Mutating a minibinder against a DUF2493 domain-containing protein

The target is a DUF2493 domain-containing protein from a Dependentiae bacterium.

Target sequence: MDKIIVAGGRDFDDYFMVCLTLERRFAINDEIVSGGAKGADALGERYAHEQATNFRRFPADWDRYGKGAGWRRNKEMAEYADVLIAFWDGKSTGTRSMIHLALKHGLEVHVYRYGPKT

Starting binder sequence: MSEEERERELRKLGAAVEALDTIINILPYTPEHEDFVEELAEIIMAVAYELGDPDAFSKALALRRAFERRVDEEERRRR

Predicted starting complex, target first:
């Protein structure tokens, strides 16, 4: 049983890609892990709901920690999870940070590009 | 480490190298992104060294150097 973070840009809206990538990696009794943001996070939550998977959300406490809340939440997820599936346009700094944290914490990391090529 | 655990760690290492390959094809060729690519490559190379995987180590180093060369080329073209 693996705990799988689905993360990425807040403007990512390709649910078909989420389904395709998870179908290839997500096994019976695996858990979807979400940071609760818009975009990729929300699509991961949608997948968890529609496929009735195990699920855990790590919300950021913006009221308490301000600008650092997202990083704190991402670090908690990296400490908890086993796998990161990230959808990245090369611009999202939150996704950049999540990828870095995941590699530092020894997670299995998969990165999928979306948006115009650079 | 068990044989099964070692196989899992080697698969994670392979995924990390593929992720780095994807990242260097996403990012613009700027000095700022060069620092990020270097950090990721160093993490991956350290794991490759610990696991005794010279092919993964060599691939990560080559990807880092390829990005560095493209940054240098792009900086010259802009100047």
């Amino acid at each position: 049983m693996d705990k799988i973070i689905v993360a990425g840009g807040r403007d990512f809206d390709d649910y078909f890609m989420v389904c395709l990538t998870l179908e290839r990696r997500f096994a019976i009794n695996d858990e979807i892990v979400s940071g609760g943001a818009k975009g990729a996070d929300a699509l991961g939550e949608r997948y968890a709901h529609e496929q009735a998977t195990n699920f855990r959300r790590f919300p950021a406490d913006w009221d308490r920690y301000g600008k650092g809340a997202g990083w704190r939440r991402n670090k908690e997820m990296a400490e908890y999870a086993d796998v990161l599936i990230a959808f990245w346009d090369g611009k999202s700094t939150g996704t950049r940070s999540m990828i870095h944290l995941a590699l530092k914490h020894g997670l299995e990391v998969h990165v999928y590009r979306y948006g115009p090529k650079t | 480490m068990s044989e099964e655990e070692r196989e899992r760690e080697l698969r994670k290492l392979g995924a990390a190298v593929e992720a780095l390959d994807t990242i260097i094809n996403i990012l613009p060729y700027t000095p700022e992104h060069e620092d990020f690519v270097e950090e990721l490559a160093e993490i991956i190379m350290a794991v490759a060294y610990e696991l005794g995987d010279p092919d993964a180590f060599s691939k990560a180093l080559a990807l880092r150097r390829a990005f560095e060369r493209r940054v240098d080329e792009e900086e010259r073209r802009r100047r």

Every structure and binding effect described here is a computational prediction, not a measurement.

Q: What does L40Y, in the binder's second helix, do to the starting design?

A: The variant ranks worse, so Leu40 stays. Leucine rests against the target's His100 and Leu103. Tyrosine keeps only the Leu103 contact, while the binder's Glu39 now meets His100. The aromatic ring may be too bulky to sit where leucine does.

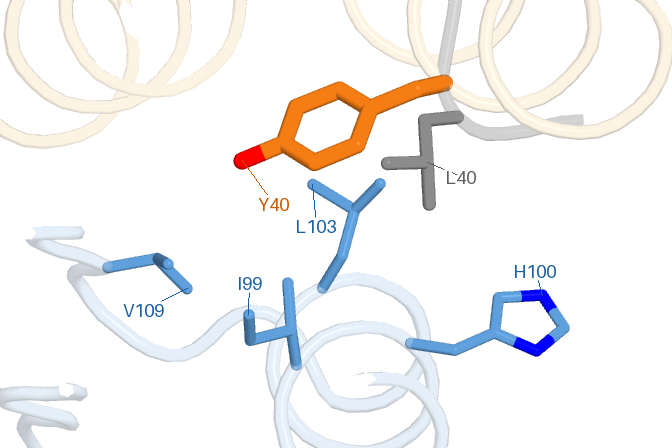
L40Y beside target Ile99, His100, Leu103 and Val109, with the old side chain gray, the new one orange and target residues blue. The close-ups each come from a single predicted structure, whose polar contacts are dashed; the text goes by what most predictions agree on, which may be fewer bonds.

Q: How does F36Y, one turn earlier in that helix, fare?

A: Predicted affinity rises, and this variant becomes the working design. Phe36 lies against the target's Trp88, Arg96 and His100. Tyrosine gives up His100 but keeps the other contacts and adds a hydrogen bond to the backbone of Arg96. The binder's His33 also gains a hydrogen bond to Arg96. The added hydroxyl probably helps by anchoring a ring that already fits.

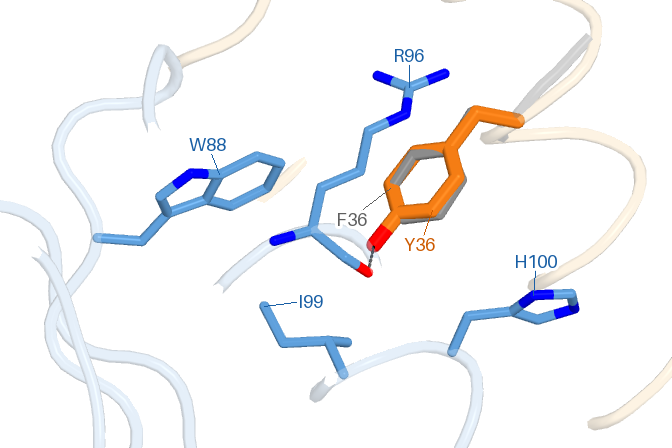
F36Y with target Trp88, Arg96, Ile99 and His100.

Q: What happens with H33N, near the start of the second helix?

A: It outperforms the working design in silico and is carried forward with F36Y. Asparagine hydrogen-bonds to the target's Arg96, as histidine does, and the backbone of the binder's Glu32 now bonds to that arginine too. A smaller polar side chain may let this end of the helix settle closer to it.

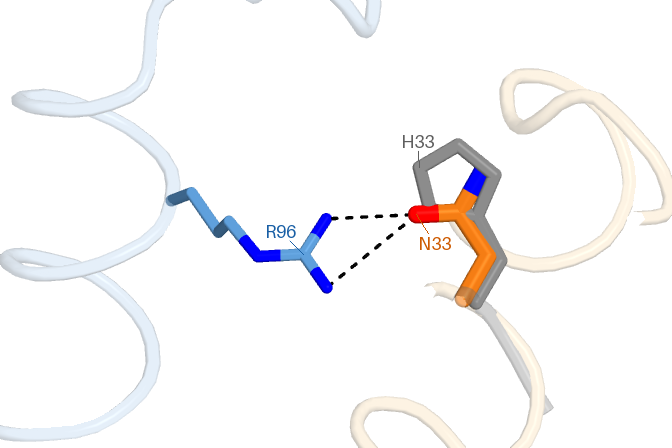
H33N with target Arg96.

Q: What comes of pairing N25G in the first helix with Y49E in the second?

A: The pair is predicted to stabilize the complex, and both mutations join the working design. Position 25 only grazes the target's Arg113, whether as asparagine or glycine, and position 49 has no lasting target contact as either tyrosine or glutamate. The contacts do not explain the gain, and neither mutation can be credited alone.

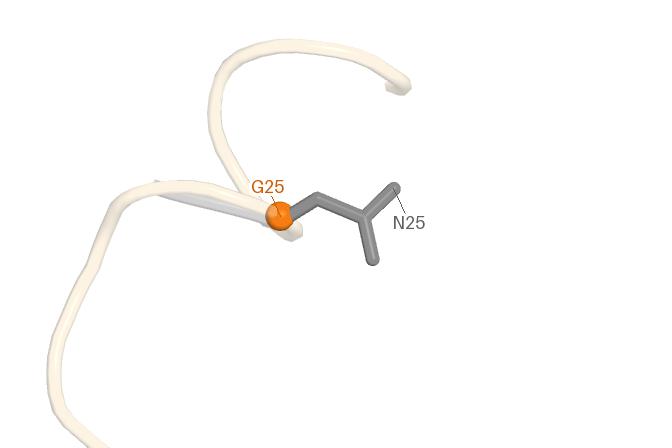
N25G, with no target residue near enough to be drawn.

Q: How do E7R and I26M, both in the first helix, perform together?

A: Predicted affinity is about unchanged, and neither is kept. Position 7 does not engage the target with either charge. Ile26 leans on the target's Arg113, and the longer methionine also reaches Trp88 and Gly90, yet the pair gains nothing from that wider reach.

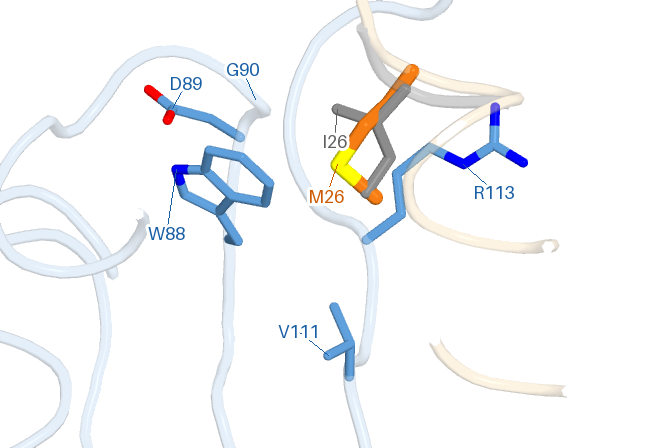
I26M with target Trp88, Asp89, Gly90, Val111 and Arg113.

Q: What is the effect of E39A, in the second helix?

A: The variant ranks level with the working design, which keeps Glu39. Glutamate and alanine both merely brush the target's His100, which suggests that the acidic group contributes little at this edge of the interface.

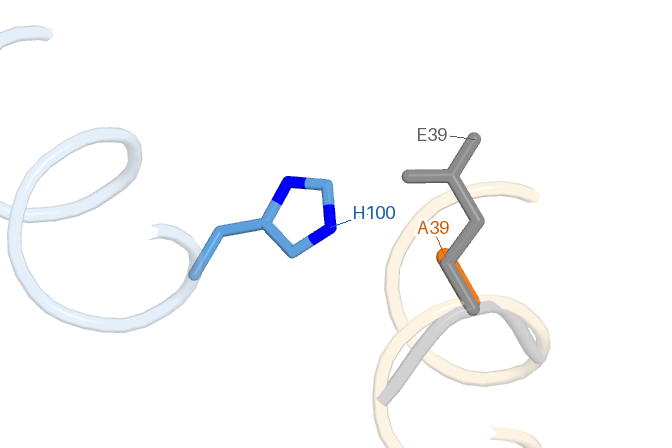
E39A with target His100.

Q: What does Y36M do in the second helix?

A: Predicted affinity falls sharply, and Tyr36 stays. Methionine still touches the target's Trp88 and Arg96, but the hydrogen bond to the Arg96 backbone is gone. A flexible, nonpolar chain seems a poor substitute for a flat ring that holds a hydroxyl in place.

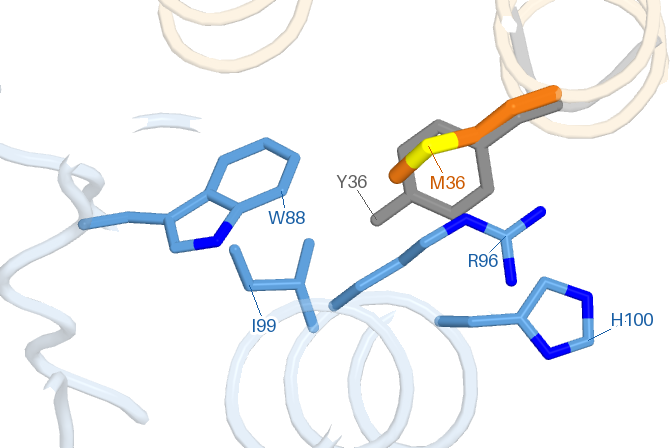
Y36M with target Trp88, Arg96, Ile99 and His100.

Q: How does I26M behave on its own?

A: It performs much like the working design in silico, so Ile26 remains. Methionine again adds the target's Trp88 and Gly90 to the existing Arg113 contact. Touching more of the target need not improve a design, perhaps because ordering a flexible side chain costs about as much as the new packing returns.

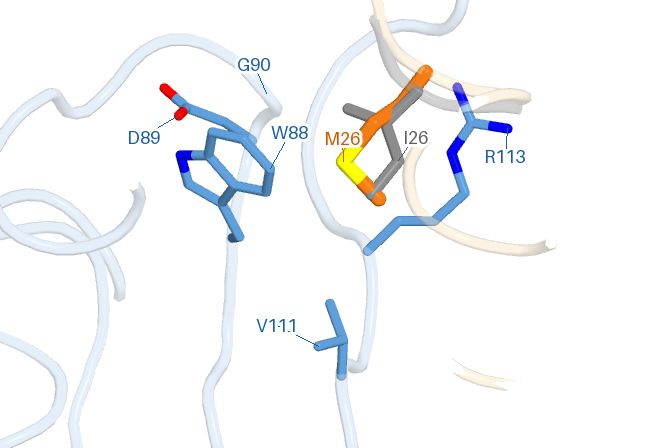
I26M as a single mutation, with target Trp88, Asp89, Gly90, Val111 and Arg113.

Q: What follows from combining E32D and Y36A in the second helix?

A: The combination is predicted to destabilize the complex greatly and is dropped. Asp32 lacks the backbone hydrogen bond that Glu32 makes to the target's Arg96. Ala36 loses tyrosine's hydrogen bond and its contact with target Trp88, and hardly reaches Arg96. Given the Y36M result, losing the tyrosine is a likely cause, although the share due to E32D cannot be separated.

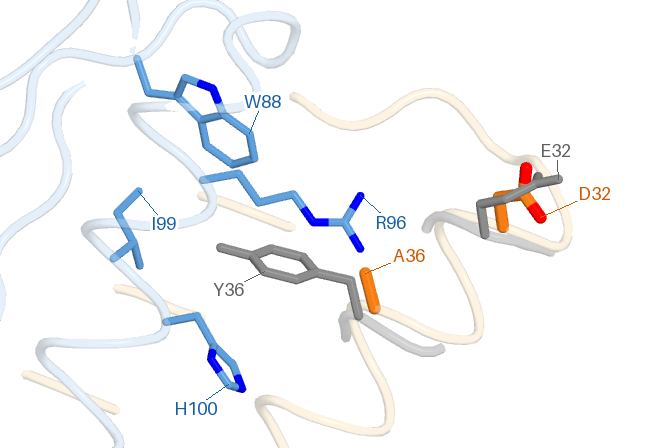
Y36A and E32D with target Trp88, Arg96, Ile99 and His100.

Q: How does R8K, in the first helix, compare with the working design?

A: Predicted affinity holds about steady, and Arg8 is retained. Arginine forms a salt bridge with the target's Asp2 but also sits near the target's positively charged Arg25. Lysine makes no stable contact. The attraction and repulsion may roughly cancel, so that losing both costs little.

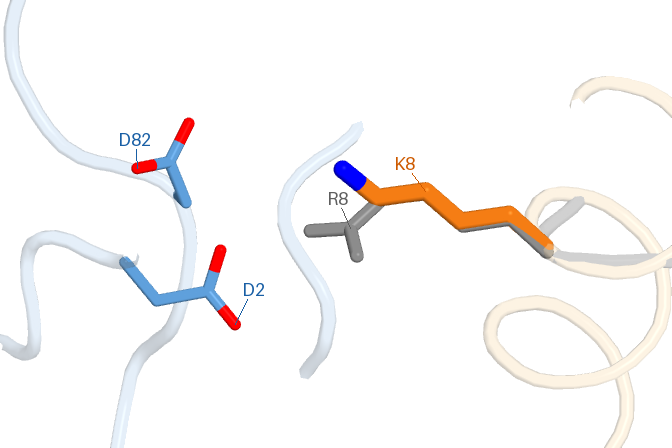
R8K with target Asp2 and Asp82.

Q: What about N33D, which puts a negative charge early in the second helix?

A: The ranking hardly moves, and Asn33 stays. Its hydrogen bond to the target's Arg96 becomes a salt bridge with aspartate. A charged group is costlier to pull away from water, which may offset the added attraction.

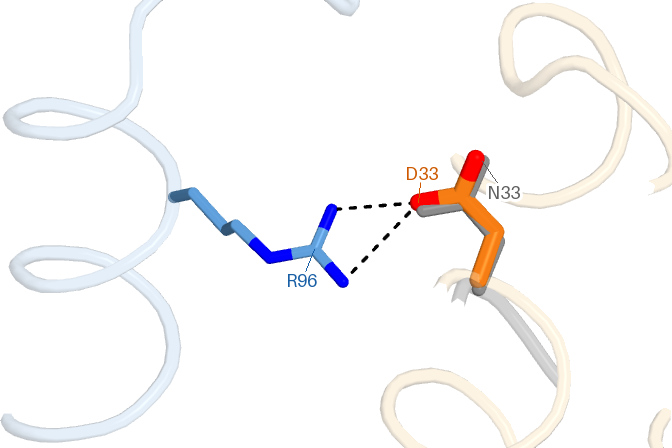
N33D with target Arg96.

Q: What results from L40N, a polar substitution in the second helix?

A: The complex is predicted to be about as stable as before, and the working design keeps Leu40. Asparagine trades leucine's packing against target His100 for a hydrogen bond and still touches Leu103. Elsewhere, binder Ala19 gains contact with target Val109, while binder Ile43 loses target Leu103. Taken with L40Y, this suggests that size matters more here than being nonpolar.

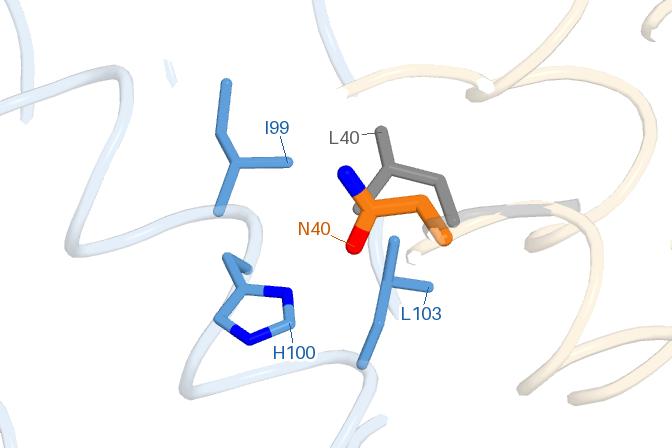
L40N with target Ile99, His100 and Leu103.

Q: How does R8V, which removes a charge from the first helix, turn out?

A: It ranks about the same and is not adopted. Valine loses both the salt bridge to target Asp2 and the closeness to target Arg25, with nothing in their place. As with lysine, the salt bridge appears dispensable.

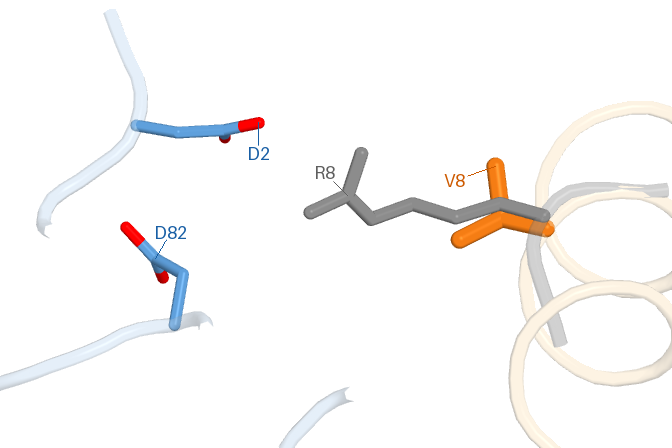
R8V with target Asp2 and Asp82.

Q: What happens when A19G in the first helix accompanies I43V in the second?

A: Predicted affinity decreases steeply, so neither is kept. Ala19 sits against the target's Val111, and glycine loses that contact. Val43 still meets the target's Leu103 and Lys104, as isoleucine does. Glycine may leave a gap and loosen the helix, and the shorter valine may pack less snugly, but this variant cannot apportion the loss.

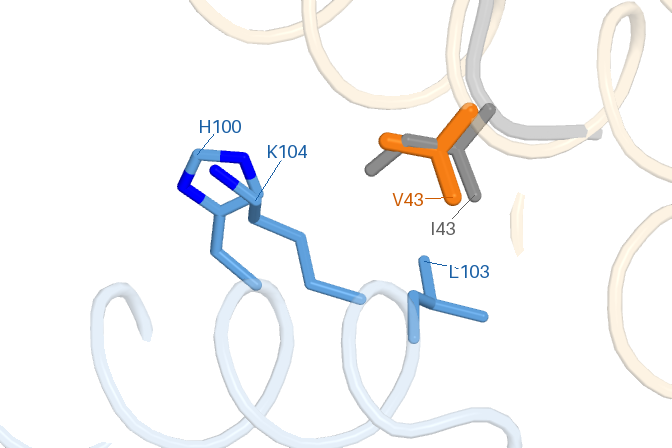
I43V with target His100, Leu103 and Lys104.

Q: What does K12E, a charge reversal in the first helix, do?

A: The variant underperforms by a wide margin in silico, and Lys12 stays. Lysine hydrogen-bonds to the backbone of the target's Gly106 and lies along Glu108. With glutamate, the binder cannot be placed reliably on the target, so its new contacts are unknown. Glutamate cannot donate that hydrogen bond and would plausibly be repelled by Glu108.

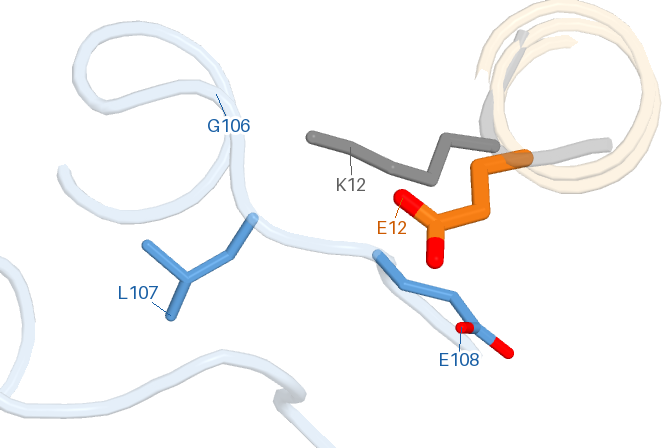
K12E laid onto the earlier design's pose, with target Gly106, Leu107 and Glu108.

Q: How does L40R fare in the second helix?

A: It ranks far worse and is discarded. Leucine fits against the target's His100 and Leu103, whereas the arginine variant yields no trustworthy bound arrangement from which to read contacts. Limited room would fit the results for tyrosine, asparagine and arginine alike, and a positive charge near the target's Lys104 may add to the penalty.

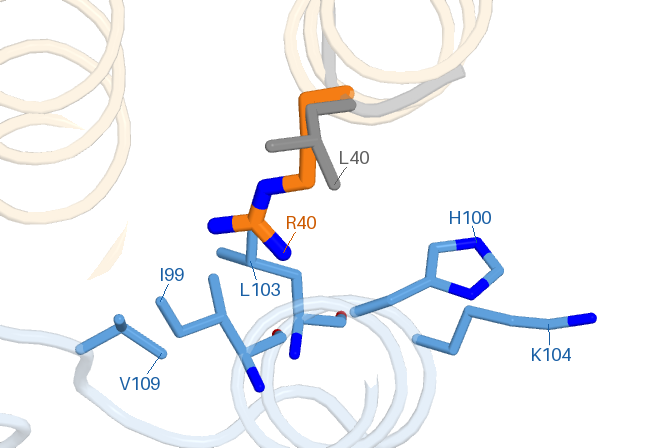
L40R laid onto the earlier design's pose, with target Ile99, His100, Leu103, Lys104 and Val109.

The best design overall carries N25G, H33N, F36Y and Y49E, and it ranks far better than the starting design.

Final binder sequence: MSEEERERELRKLGAAVEALDTIIGILPYTPENEDYVEELAEIIMAVAEELGDPDAFSKALALRRAFERRVDEEERRRR

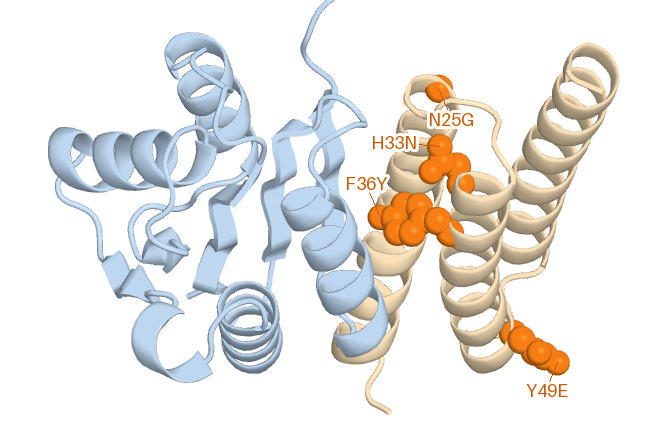
The whole final complex, with the target pale blue, the binder pale orange and the side chains that differ from the start as orange spheres.

For this target, the predictions favor a binder that combines aromatic packing with hydrogen bonds around the target's Trp88 and Arg96. Tyrosine is the best of the residues tried at binder position 36. It is supported by a small polar residue at 33, either asparagine or aspartate, and by the backbone of Glu32. The predictions also favor lysine at 12, facing target Gly106 and Glu108, and a medium-sized side chain at 40, such as leucine or asparagine, against target His100 and Leu103.

Binder Ala19 and Ile43 are best kept together for their packing against target Val111, Leu103 and Lys104. Binder Thr22, Ile23 and Leu27 cover target Val111, Trp88 and Gly90 in the model, though no variant tests them. Gly25 and Glu49 are favored as a pair for reasons the contacts do not reveal, while positions 8, 26 and 39 tolerate the substitutions tried. The predictions argue against methionine or alanine at 36, a negative charge at 12, a large side chain at 40, and trimming 19 and 43 together.